Design review: a nanobody against a phage minor tail protein

The target was a minor tail protein from a tailed bacteriophage, and the sequence used may be only one domain of it. The binder was a nanobody of 118 residues. Every structure described here was computed, and so was the direction of every change in binding; none of it was confirmed by measurement. Residues are numbered sequentially along each chain.

Target sequence: MTIAAQKATELLDALHLNHLLDTRAAVYASIEDLRDHARHEVEVMLPTLKAEIKRIGAALEDARSRGLNHGDVIYDELVRAIREVNHARAHNRQRIKELAEDQAINKAALAELNREISYFEAESLLDEVEKIITYH

Starting binder sequence: QVQLVESGGGLVRPGGSLRLSCAASGSIFRYLPMGWYRQAPGKQRELVARIYNGGSTKYADSVKGRFTISRDNAKNAVYLQMNSLKPEDTAVYYCNASGSQRGGYDYWGQGTQVTVSS

The two are predicted to dock like this:
């Protein structure tokens, strides 16, 4: 192997490491974005929907105690409202699950990138030390 | 190195549809979320839609229900299906590959013009 071919290989290795480092930073940022989105769904949307179910359920119970039932406009509107909130709760739960699954995929990608980077960091350090020793 | 190539822009009447395509390098497609941003004259570039590498999506409020982002792993491509187009959707649309909006590891296409007018 010629000296020129060895230098080309070393340059390609350094470019590959830089690509891996850039990709890792992007994956870490994705993990943060997905975590923030999931936090909003769990801490804001889920409690809001639970509170709506409780409020509408209390209104239905009150309507029944006053003798309203199926066929009364106010009662039927409350039944429709609670049905719509239950659909929204199901959607919220599915979205939380999908965000958690995507987060797991990104964390696995981060672990893979960390292993690849560890391999190339030792090579880069050895190359820098060799350059210092060589330029006397 | 990452290369992103957009296509599918054009002129369309209000209420019409367009499908934008973005071809990306195979290795970056595996790791990075992809997205579409747009920039109208005199305005800042804004996120339109994003798809993460596990398939989760995020949309700007102004396009929810009208636009759909998807990916095709066999073609290393990301798509933006734009339905019910409005004059305010007129912009240059940019494909992006990035884990964040903070820069430093963002990859951008050259942009494709979308014009919605009667």
């Amino acid at each position: 192997m010629t000296i020129a071919a060895q230098k080309a290989t070393e340059l390609l290795d350094a470019l590959h490491l830089n690509h891996l480092l850039d990709t890792r930073a992007a994956v870490y940022a994705s993990i943060e974005d997905l975590r923030d989105h999931a936090r909003h769904e769990v801490e804001v949307m889920l409690p809001t929907l639970k509170a709506e179910i409780k409020r509408i359920g209390a209104a239905l119970e009150d309507a029944r105690s006053r003798g309203l039932n199926h066929g009364d406009v106010i009662y039927d509107e409350l039944v429709r409202a609670i049905r719509e909130v239950n659909h929204a709760r199901a959607h919220n739960r599915q979205r939380i699950k999908e965000l958690a699954e995507d987060q797991a995929i990104n964390k696995a990608a981060l672990a893979e990138l960390n292993r690849e980077i560890s391999y190339f960091e030792a090579e880069s350090l050895l190359d820098e030390v060799e350059k210092i020793i060589t330029y006397h | 190195q990452v290369q992103l190539v957009e296509s599918g822009g054009g002129l369309v009447r209000p209420g019409g549809s367009l499908r934008l395509s973005c071809a990306a390098s195979g290795s970056i497609f595996r790791y990075l979320p992809m997205g579409w941003y747009r920039q109208a004259p005199g305005k800042q570039r804004e996120l339109v839609a994003r798809i993460y590498n596990g398939g989760s999506t995020k949309y700007a409020d102004s396009v929810k229900g009208r636009f759909t982002i998807s990916r095709d792993n066999a073609k290393n491509a990301v798509y933006l299906q734009m339905n019910s187009l409005k004059p305010e959707d007129t912009a240059v649309y940019y494909c992006n590959a990035s884990g964040s909006q903070r820069g430093g590891y963002d990859y951008w296409g050259q942009g494709t013009q979308v014009t919605v007018s009667s």

The starting design was modelled against a helical surface of the target, using all three of its variable loops. In CDR1, the binder's Tyr31 packed against target residues Thr23, Ala109 and Leu113 and hydrogen-bonded to Glu112. CDR2 supplied the most contacts. Its Arg50 formed a salt bridge with target Asp33, and its Tyr52 packed on Asp33 and Leu34. The backbones of Gly54, Gly55 and Ser56 all hydrogen-bonded to target Asp102, and Ser56 added packing and a side-chain hydrogen bond to the same residue. The backbone of Thr57 hydrogen-bonded to target Arg95. In CDR3, Gly99 shared a backbone-to-backbone hydrogen bond with target Ser30, and Tyr105 packed on Asp22, Ala25 and Ala26. This design was the first baseline, and each mutant below was compared with the baseline of its moment.

1. The p.Gly54Ser and p.Gly99Tyr mutant was predicted to bind the target much worse, so the starting design remained the baseline. In that baseline, the backbone of binder Gly54 hydrogen-bonded to target Asp102, and that of Gly99 to target Ser30. No reliable placement was predicted for the mutant, so the fate of those bonds is unknown. Tyrosine is far bulkier than glycine and may have crowded the target at position 99, but the two changes were not separated.

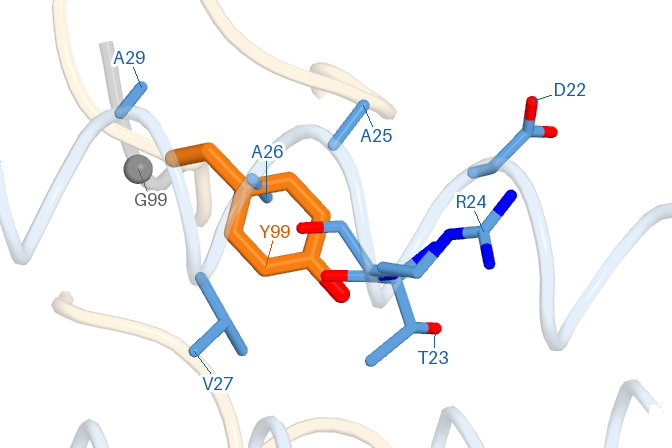
Close-up of p.Gly99Tyr laid onto the earlier design's pose, with the old side chain in gray, the new one in orange and target residues including Asp22, Ala25, Ala26 and Ala29 in blue. Only one of the repeated predictions is pictured each time, with dashes for its possible hydrogen bonds; only those that persist from model to model count as bonds in the text.

2. Following p.Thr57Ala and p.Lys58Ser, this binder was predicted to bind the target more strongly, and the mutant became the new baseline. At position 57, alanine kept the backbone hydrogen bond to target Arg95, which never depended on the threonine side chain. Neither lysine nor serine at position 58 made a steady contact. Elsewhere, binder Gly99 lost its backbone hydrogen bond with target Ser30. The contacts therefore do not explain the gain. One possibility is that removing lysine's positive charge suited a region containing Arg95.

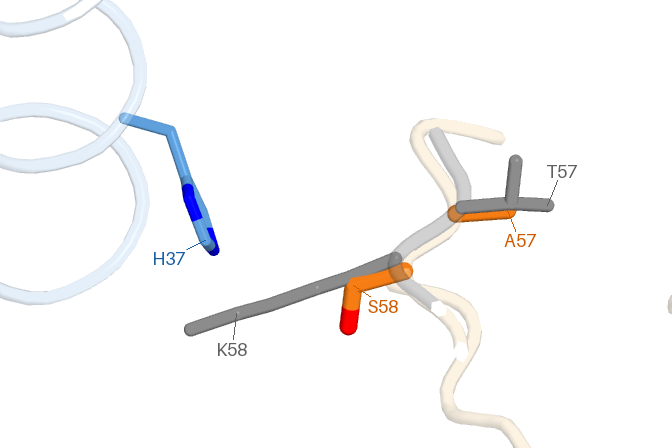
Close-up of p.Thr57Ala and p.Lys58Ser, with target residue His37 drawn.

3. Binding was evaluated for p.Tyr31Ala with p.Arg102Tyr, which was predicted to hurt binding badly; the baseline stood. Tyr31 of the binder had packed on target Thr23, Ala109, Glu112 and Leu113, with hydrogen bonds to Glu112 and Glu116. Arg102 had no steady contact. The mutant could not be placed with confidence, so its new contacts are unknown. Alanine has neither an aromatic ring nor a hydroxyl group, and losing both probably cost the binder, though the change at 102 may have contributed.

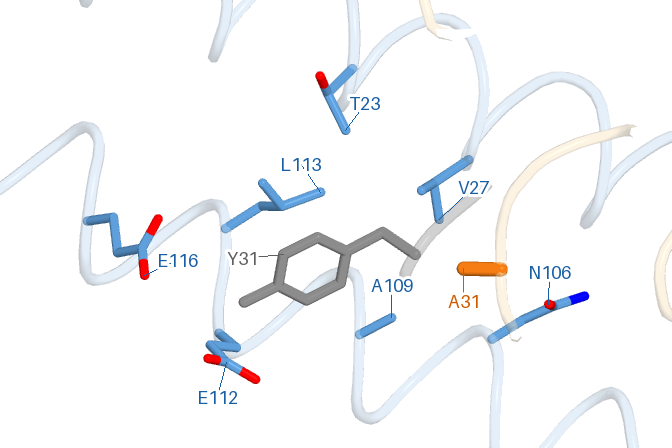
Close-up of p.Tyr31Ala, with target residues Thr23, Ala109, Glu112, Leu113 and Glu116 among those drawn.

4. The p.Ser56Asp and p.Gln101Tyr mutant was predicted to bind the target much worse, and the baseline was kept. Binder Ser56 had been closely engaged with target Asp102, through packing and through hydrogen bonds from both its backbone and its side chain. Gln101 had only grazed target Asp33. The modelled pose of the mutant was too uncertain to read. Aspartate at 56 would have set one negative charge near another, a likely source of repulsion, although the tyrosine at 101 was not tested apart from it.

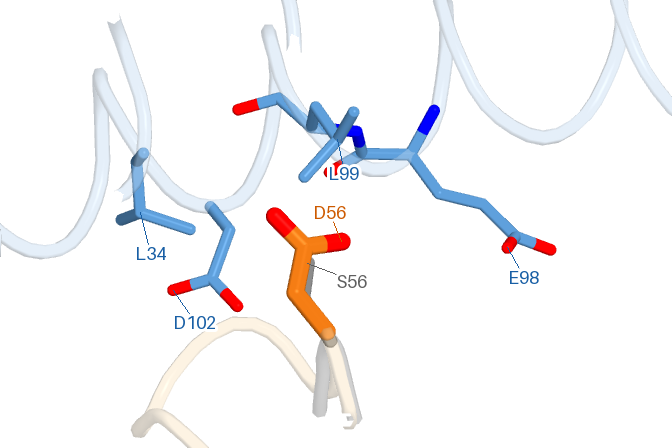
Close-up of p.Ser56Asp laid onto the earlier design's pose, with target residues Leu34, Glu98, Leu99 and Asp102 drawn.

5. Following p.Tyr52Ser and p.Gly54Phe, this binder was predicted to bind the target far more weakly, leaving the baseline unchanged. Before the changes, binder Tyr52 packed on target Ser30, Asp33 and Leu34 and hydrogen-bonded to Asp33, while the backbone of Gly54 hydrogen-bonded to Asp102. No dependable arrangement was found afterwards. Serine is too small to replace the packing of a tyrosine, which may account for part of the loss. Phenylalanine at 54 may have added to it, and the pair cannot be untangled here.

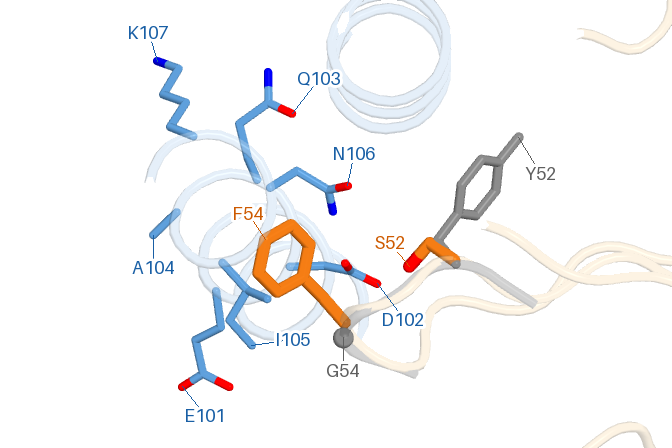
Close-up of p.Tyr52Ser and p.Gly54Phe laid onto the earlier design's pose, with target residues including Asp102, Ile105 and Asn106 drawn.

6. Binding was evaluated for p.Pro33Trp with p.Ser58Asp, which was predicted to hurt binding severely, so the baseline did not move. Pro33, in CDR1 of the binder, had made only slight contact with target Ser30, and Ser58 had no steady contact. The mutant's position on the target was not predicted with confidence. Tryptophan is much larger than proline and may have been too bulky beside Ser30. The contacts do not show how much the aspartate mattered.

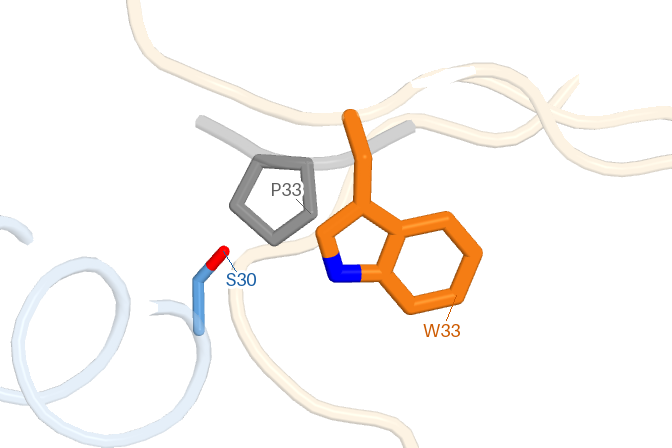
Close-up of p.Pro33Trp, with target residue Ser30 drawn.

7. The p.Tyr31Arg and p.Gly54Tyr mutant was predicted to bind the target much worse, and the baseline carried on. Tyr31 of the binder still packed on target Thr23, Ala109, Glu112 and Leu113 in that baseline and hydrogen-bonded to both glutamates, Glu112 and Glu116. Gly54 gave its backbone hydrogen bond to Asp102. The mutant had no trustworthy pose. Arginine's positive charge might have been expected to suit the glutamates, but it lacks an aromatic ring, and charge alone was apparently not enough. The tyrosine at 54 may share the blame.

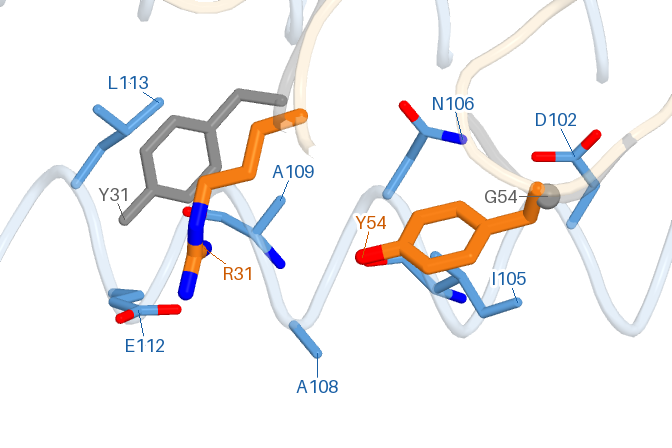
Close-up of p.Tyr31Arg and p.Gly54Tyr laid onto the earlier design's pose, with target residues including Asp102, Ala109, Glu112 and Leu113 drawn.

8. Following p.Gly99Ser and p.Arg102Trp, this binder was predicted to bind the target far more weakly, and the baseline was retained. In CDR3 of that baseline, Gly99 lightly touched target Ala26, and Arg102 made no steady contact. The mutant's interface could not be modelled reliably. With so little contact at either position beforehand, the size of the loss is not explained by what was there. The bulk of tryptophan is one possible cause.

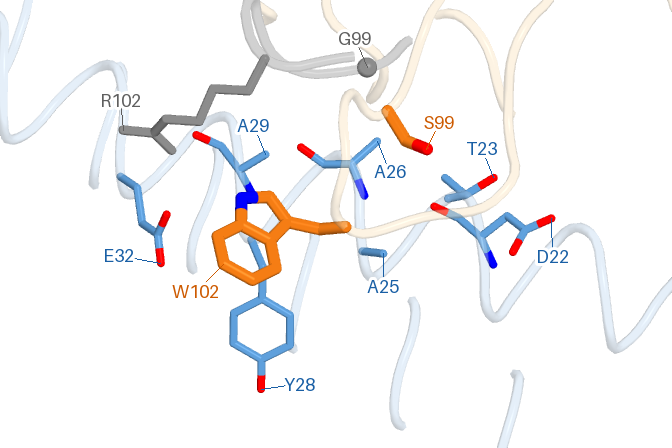
Close-up of p.Arg102Trp and p.Gly99Ser laid onto the earlier design's pose, with target residues including Ala25, Ala26, Ala29 and Glu32 drawn.

9. Binding was evaluated for p.Ile28Leu with p.Ala57Thr, which was predicted to help binding; this mutant became the new baseline. Binder Ile28, in CDR1, had only brushed target Thr23. Leu28 packed on His19, Leu20 and Thr23. At position 57, the backbone hydrogen bond to target Arg95 was the same with alanine or threonine. The added nonpolar packing at 28 is the likelier reason for the gain, though the two changes were made together.

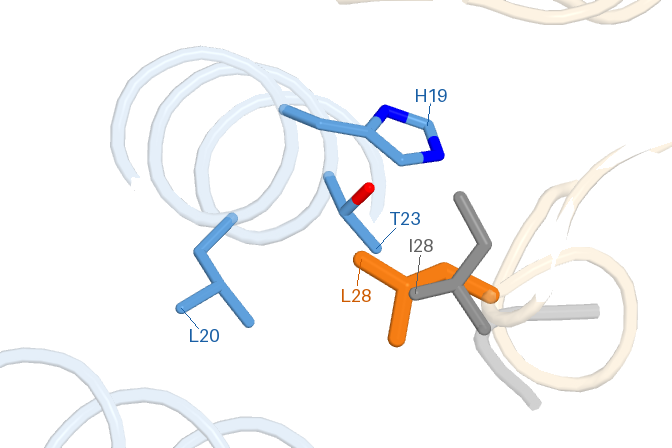
Close-up of p.Ile28Leu, with target residues His19, Leu20 and Thr23 drawn.

10. The p.Leu28Asn and p.Pro33His mutant was predicted to bind the target much worse, and the baseline stayed in place. Asn28 still packed on target His19 and Thr23 and gained a hydrogen bond to Thr23, but it lost Leu20. His33 hydrogen-bonded to Ser30, where proline had only touched Ser30 and Ala26. Elsewhere in the binder, Tyr31 gained packing on Val27 and Asn53 a hydrogen bond to Asn106, while Leu32 lost its packing on Thr23. Extra polar contacts did not rescue the mutant; polar asparagine was probably a poorer match for Leu20 than leucine.

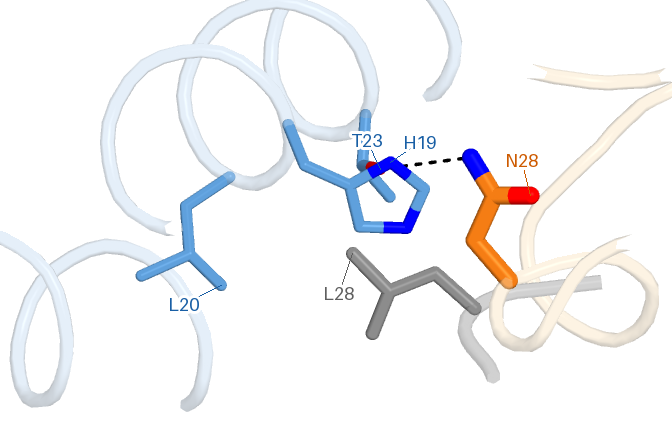
Close-up of p.Leu28Asn, with target residues His19, Leu20 and Thr23 drawn.

11. Following p.Gly99Ser and p.Gly103His, this binder was predicted to bind the target about as strongly as before, and the baseline was not replaced. Gly99 had lightly touched target Ala26; Ser99 lightly touched Ala29 instead. Position 103 had no steady contact with either residue. Such small differences at the interface fit the nearly unchanged prediction. They also suggest that serine at 99 is tolerable in this baseline.

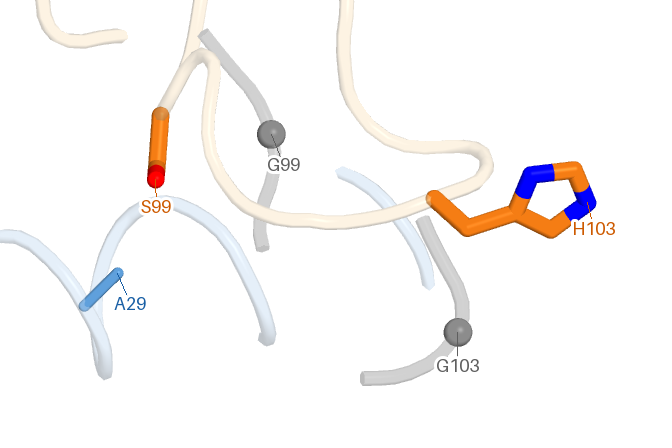
Close-up of p.Gly99Ser and p.Gly103His, with the old binder laid onto the new pose and target residue Ala29 drawn.

12. Binding was evaluated for p.Leu28Phe with p.Thr57Gln, which was predicted to neither help nor hurt binding appreciably; the baseline continued. Phe28 packed on the same target residues as Leu28 had: His19, Leu20 and Thr23. Gln57 kept the backbone hydrogen bond to Arg95. Both residues at 28 are large and nonpolar, which probably explains why one could stand in for the other.

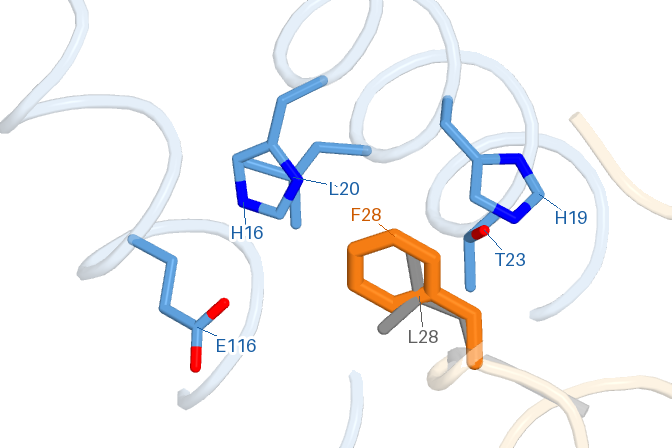
Close-up of p.Leu28Phe, with target residues His16, His19, Leu20, Thr23 and Glu116 drawn.

13. The p.Ser58Gly and p.Arg102Lys mutant was predicted to bind the target worse, and the baseline was kept. By this stage binder Arg102 packed on target Glu32 and formed a salt bridge with it, and Ser58 lightly touched His37 and Arg95. Lys102 made no steady contact, nor did Gly58. Losing the salt bridge probably weakened the binder. Because lysine is also positively charged, charge by itself did not preserve the contact. Glycine at 58 may have played a smaller part.

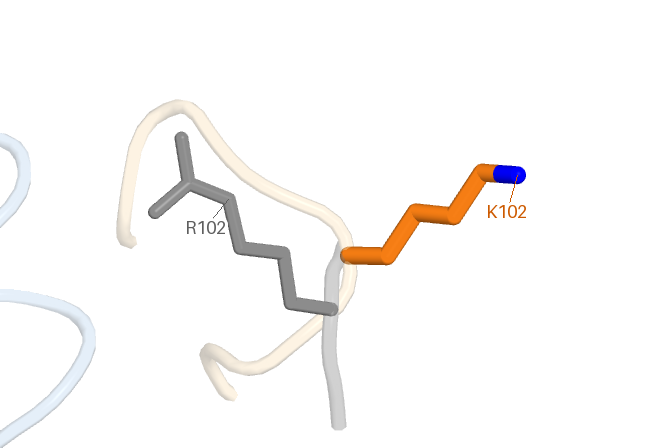
Close-up of p.Arg102Lys, with the old binder laid onto the new pose and no target residue close enough to be drawn.

14. Following p.Tyr52Ser and p.Tyr107Arg, this binder was predicted to bind the target far more weakly, so the baseline held. Binder Tyr52 had packed on target Ser30, Asp33, Leu34 and His37, with hydrogen bonds to Asp33 and His37. Ser52 kept none of these and made only a hydrogen bond to Asp102. Tyr107 had grazed His19 and Asp22, and Arg107 had no steady contact. The loss of the broad aromatic contact at 52 is the likeliest cause.

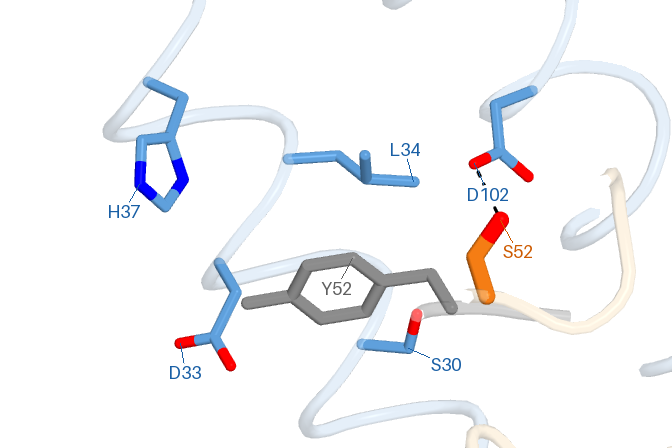
Close-up of p.Tyr52Ser, with target residues Ser30, Asp33, Leu34, His37 and Asp102 drawn.

15. Binding was evaluated for p.Tyr31Glu with p.Ser100Val, which was predicted to hurt binding badly, and the baseline was unchanged. Tyr31 of the binder had packed on target Thr23, Ala109 and Leu113 and hydrogen-bonded to Glu112; Ser100 had packed on Ala29. The mutant yielded no pose firm enough to interpret. A glutamate at 31 would have brought a negative charge towards Glu112, so repulsion is a reasonable inference. The effect of valine at 100 remains unknown.

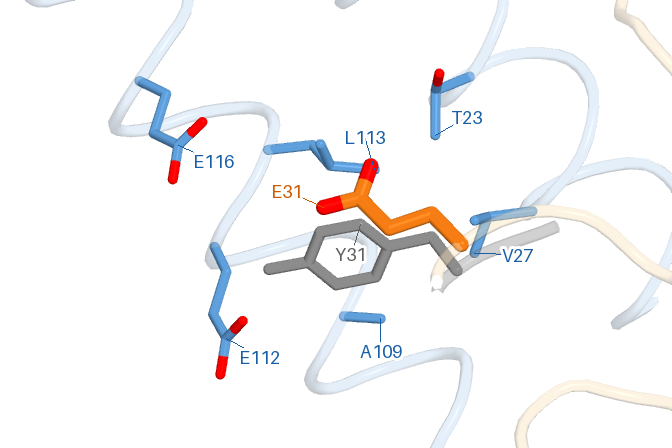
Close-up of p.Tyr31Glu laid onto the earlier design's pose, with target residues including Thr23, Ala109, Glu112, Leu113 and Glu116 drawn.

The best design overall was the mutant from paragraph 9. It differed from the starting binder by p.Ile28Leu and p.Lys58Ser, since position 57 had returned to threonine. It was predicted to bind far better than the start, with moderate confidence in its modelled interface.

Final binder sequence: QVQLVESGGGLVRPGGSLRLSCAASGSLFRYLPMGWYRQAPGKQRELVARIYNGGSTSYADSVKGRFTISRDNAKNAVYLQMNSLKPEDTAVYYCNASGSQRGGYDYWGQGTQVTVSS

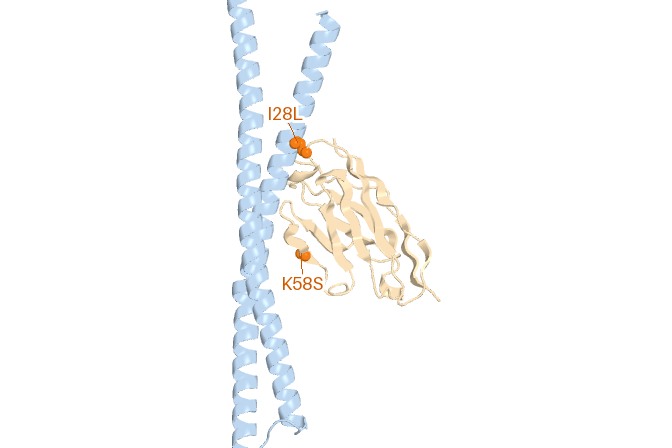
The whole final complex, with the target in pale blue, the binder in pale orange and the side chains that differ from the start as orange spheres.

What this target wants from a binder, as far as the predictions go, is aromatic and nonpolar packing combined with well-placed polar contacts. At position 31 they favor tyrosine, which packs on Thr23, Ala109 and Leu113 and hydrogen-bonds to Glu112. Alanine, arginine and glutamate there all accompanied large losses, each beside a second change. Tyrosine is also favored at 52, against Ser30, Asp33, Leu34 and His37; both mutants with serine there fared much worse.

At 28, a large nonpolar residue is favored, to pack on His19, Leu20 and Thr23. Leucine and phenylalanine looked interchangeable, while asparagine came with a large loss. At 102, arginine is favored for its salt bridge with Glu32. Tyrosine, tryptophan and lysine all appeared in weaker mutants, though never alone.

Around Asp102, the predictions favor keeping Gly54, Gly55 and Ser56. Serine, phenylalanine and tyrosine at 54, and aspartate at 56, all came with large losses, but always in company. Gly55 was never varied. Position 57 looked tolerant, because its bond to Arg95 comes from the backbone. Serine at 58 was part of an improvement; glycine and aspartate there were not, and none was isolated. At 99, serine looked tolerable, whereas tyrosine appeared only in a much weaker mutant. At 33, proline is the safer choice over tryptophan or histidine, with the same caution.

The changes to avoid first are negative charge facing Asp102 or Glu112, and small side chains where Tyr31 and Tyr52 do their packing.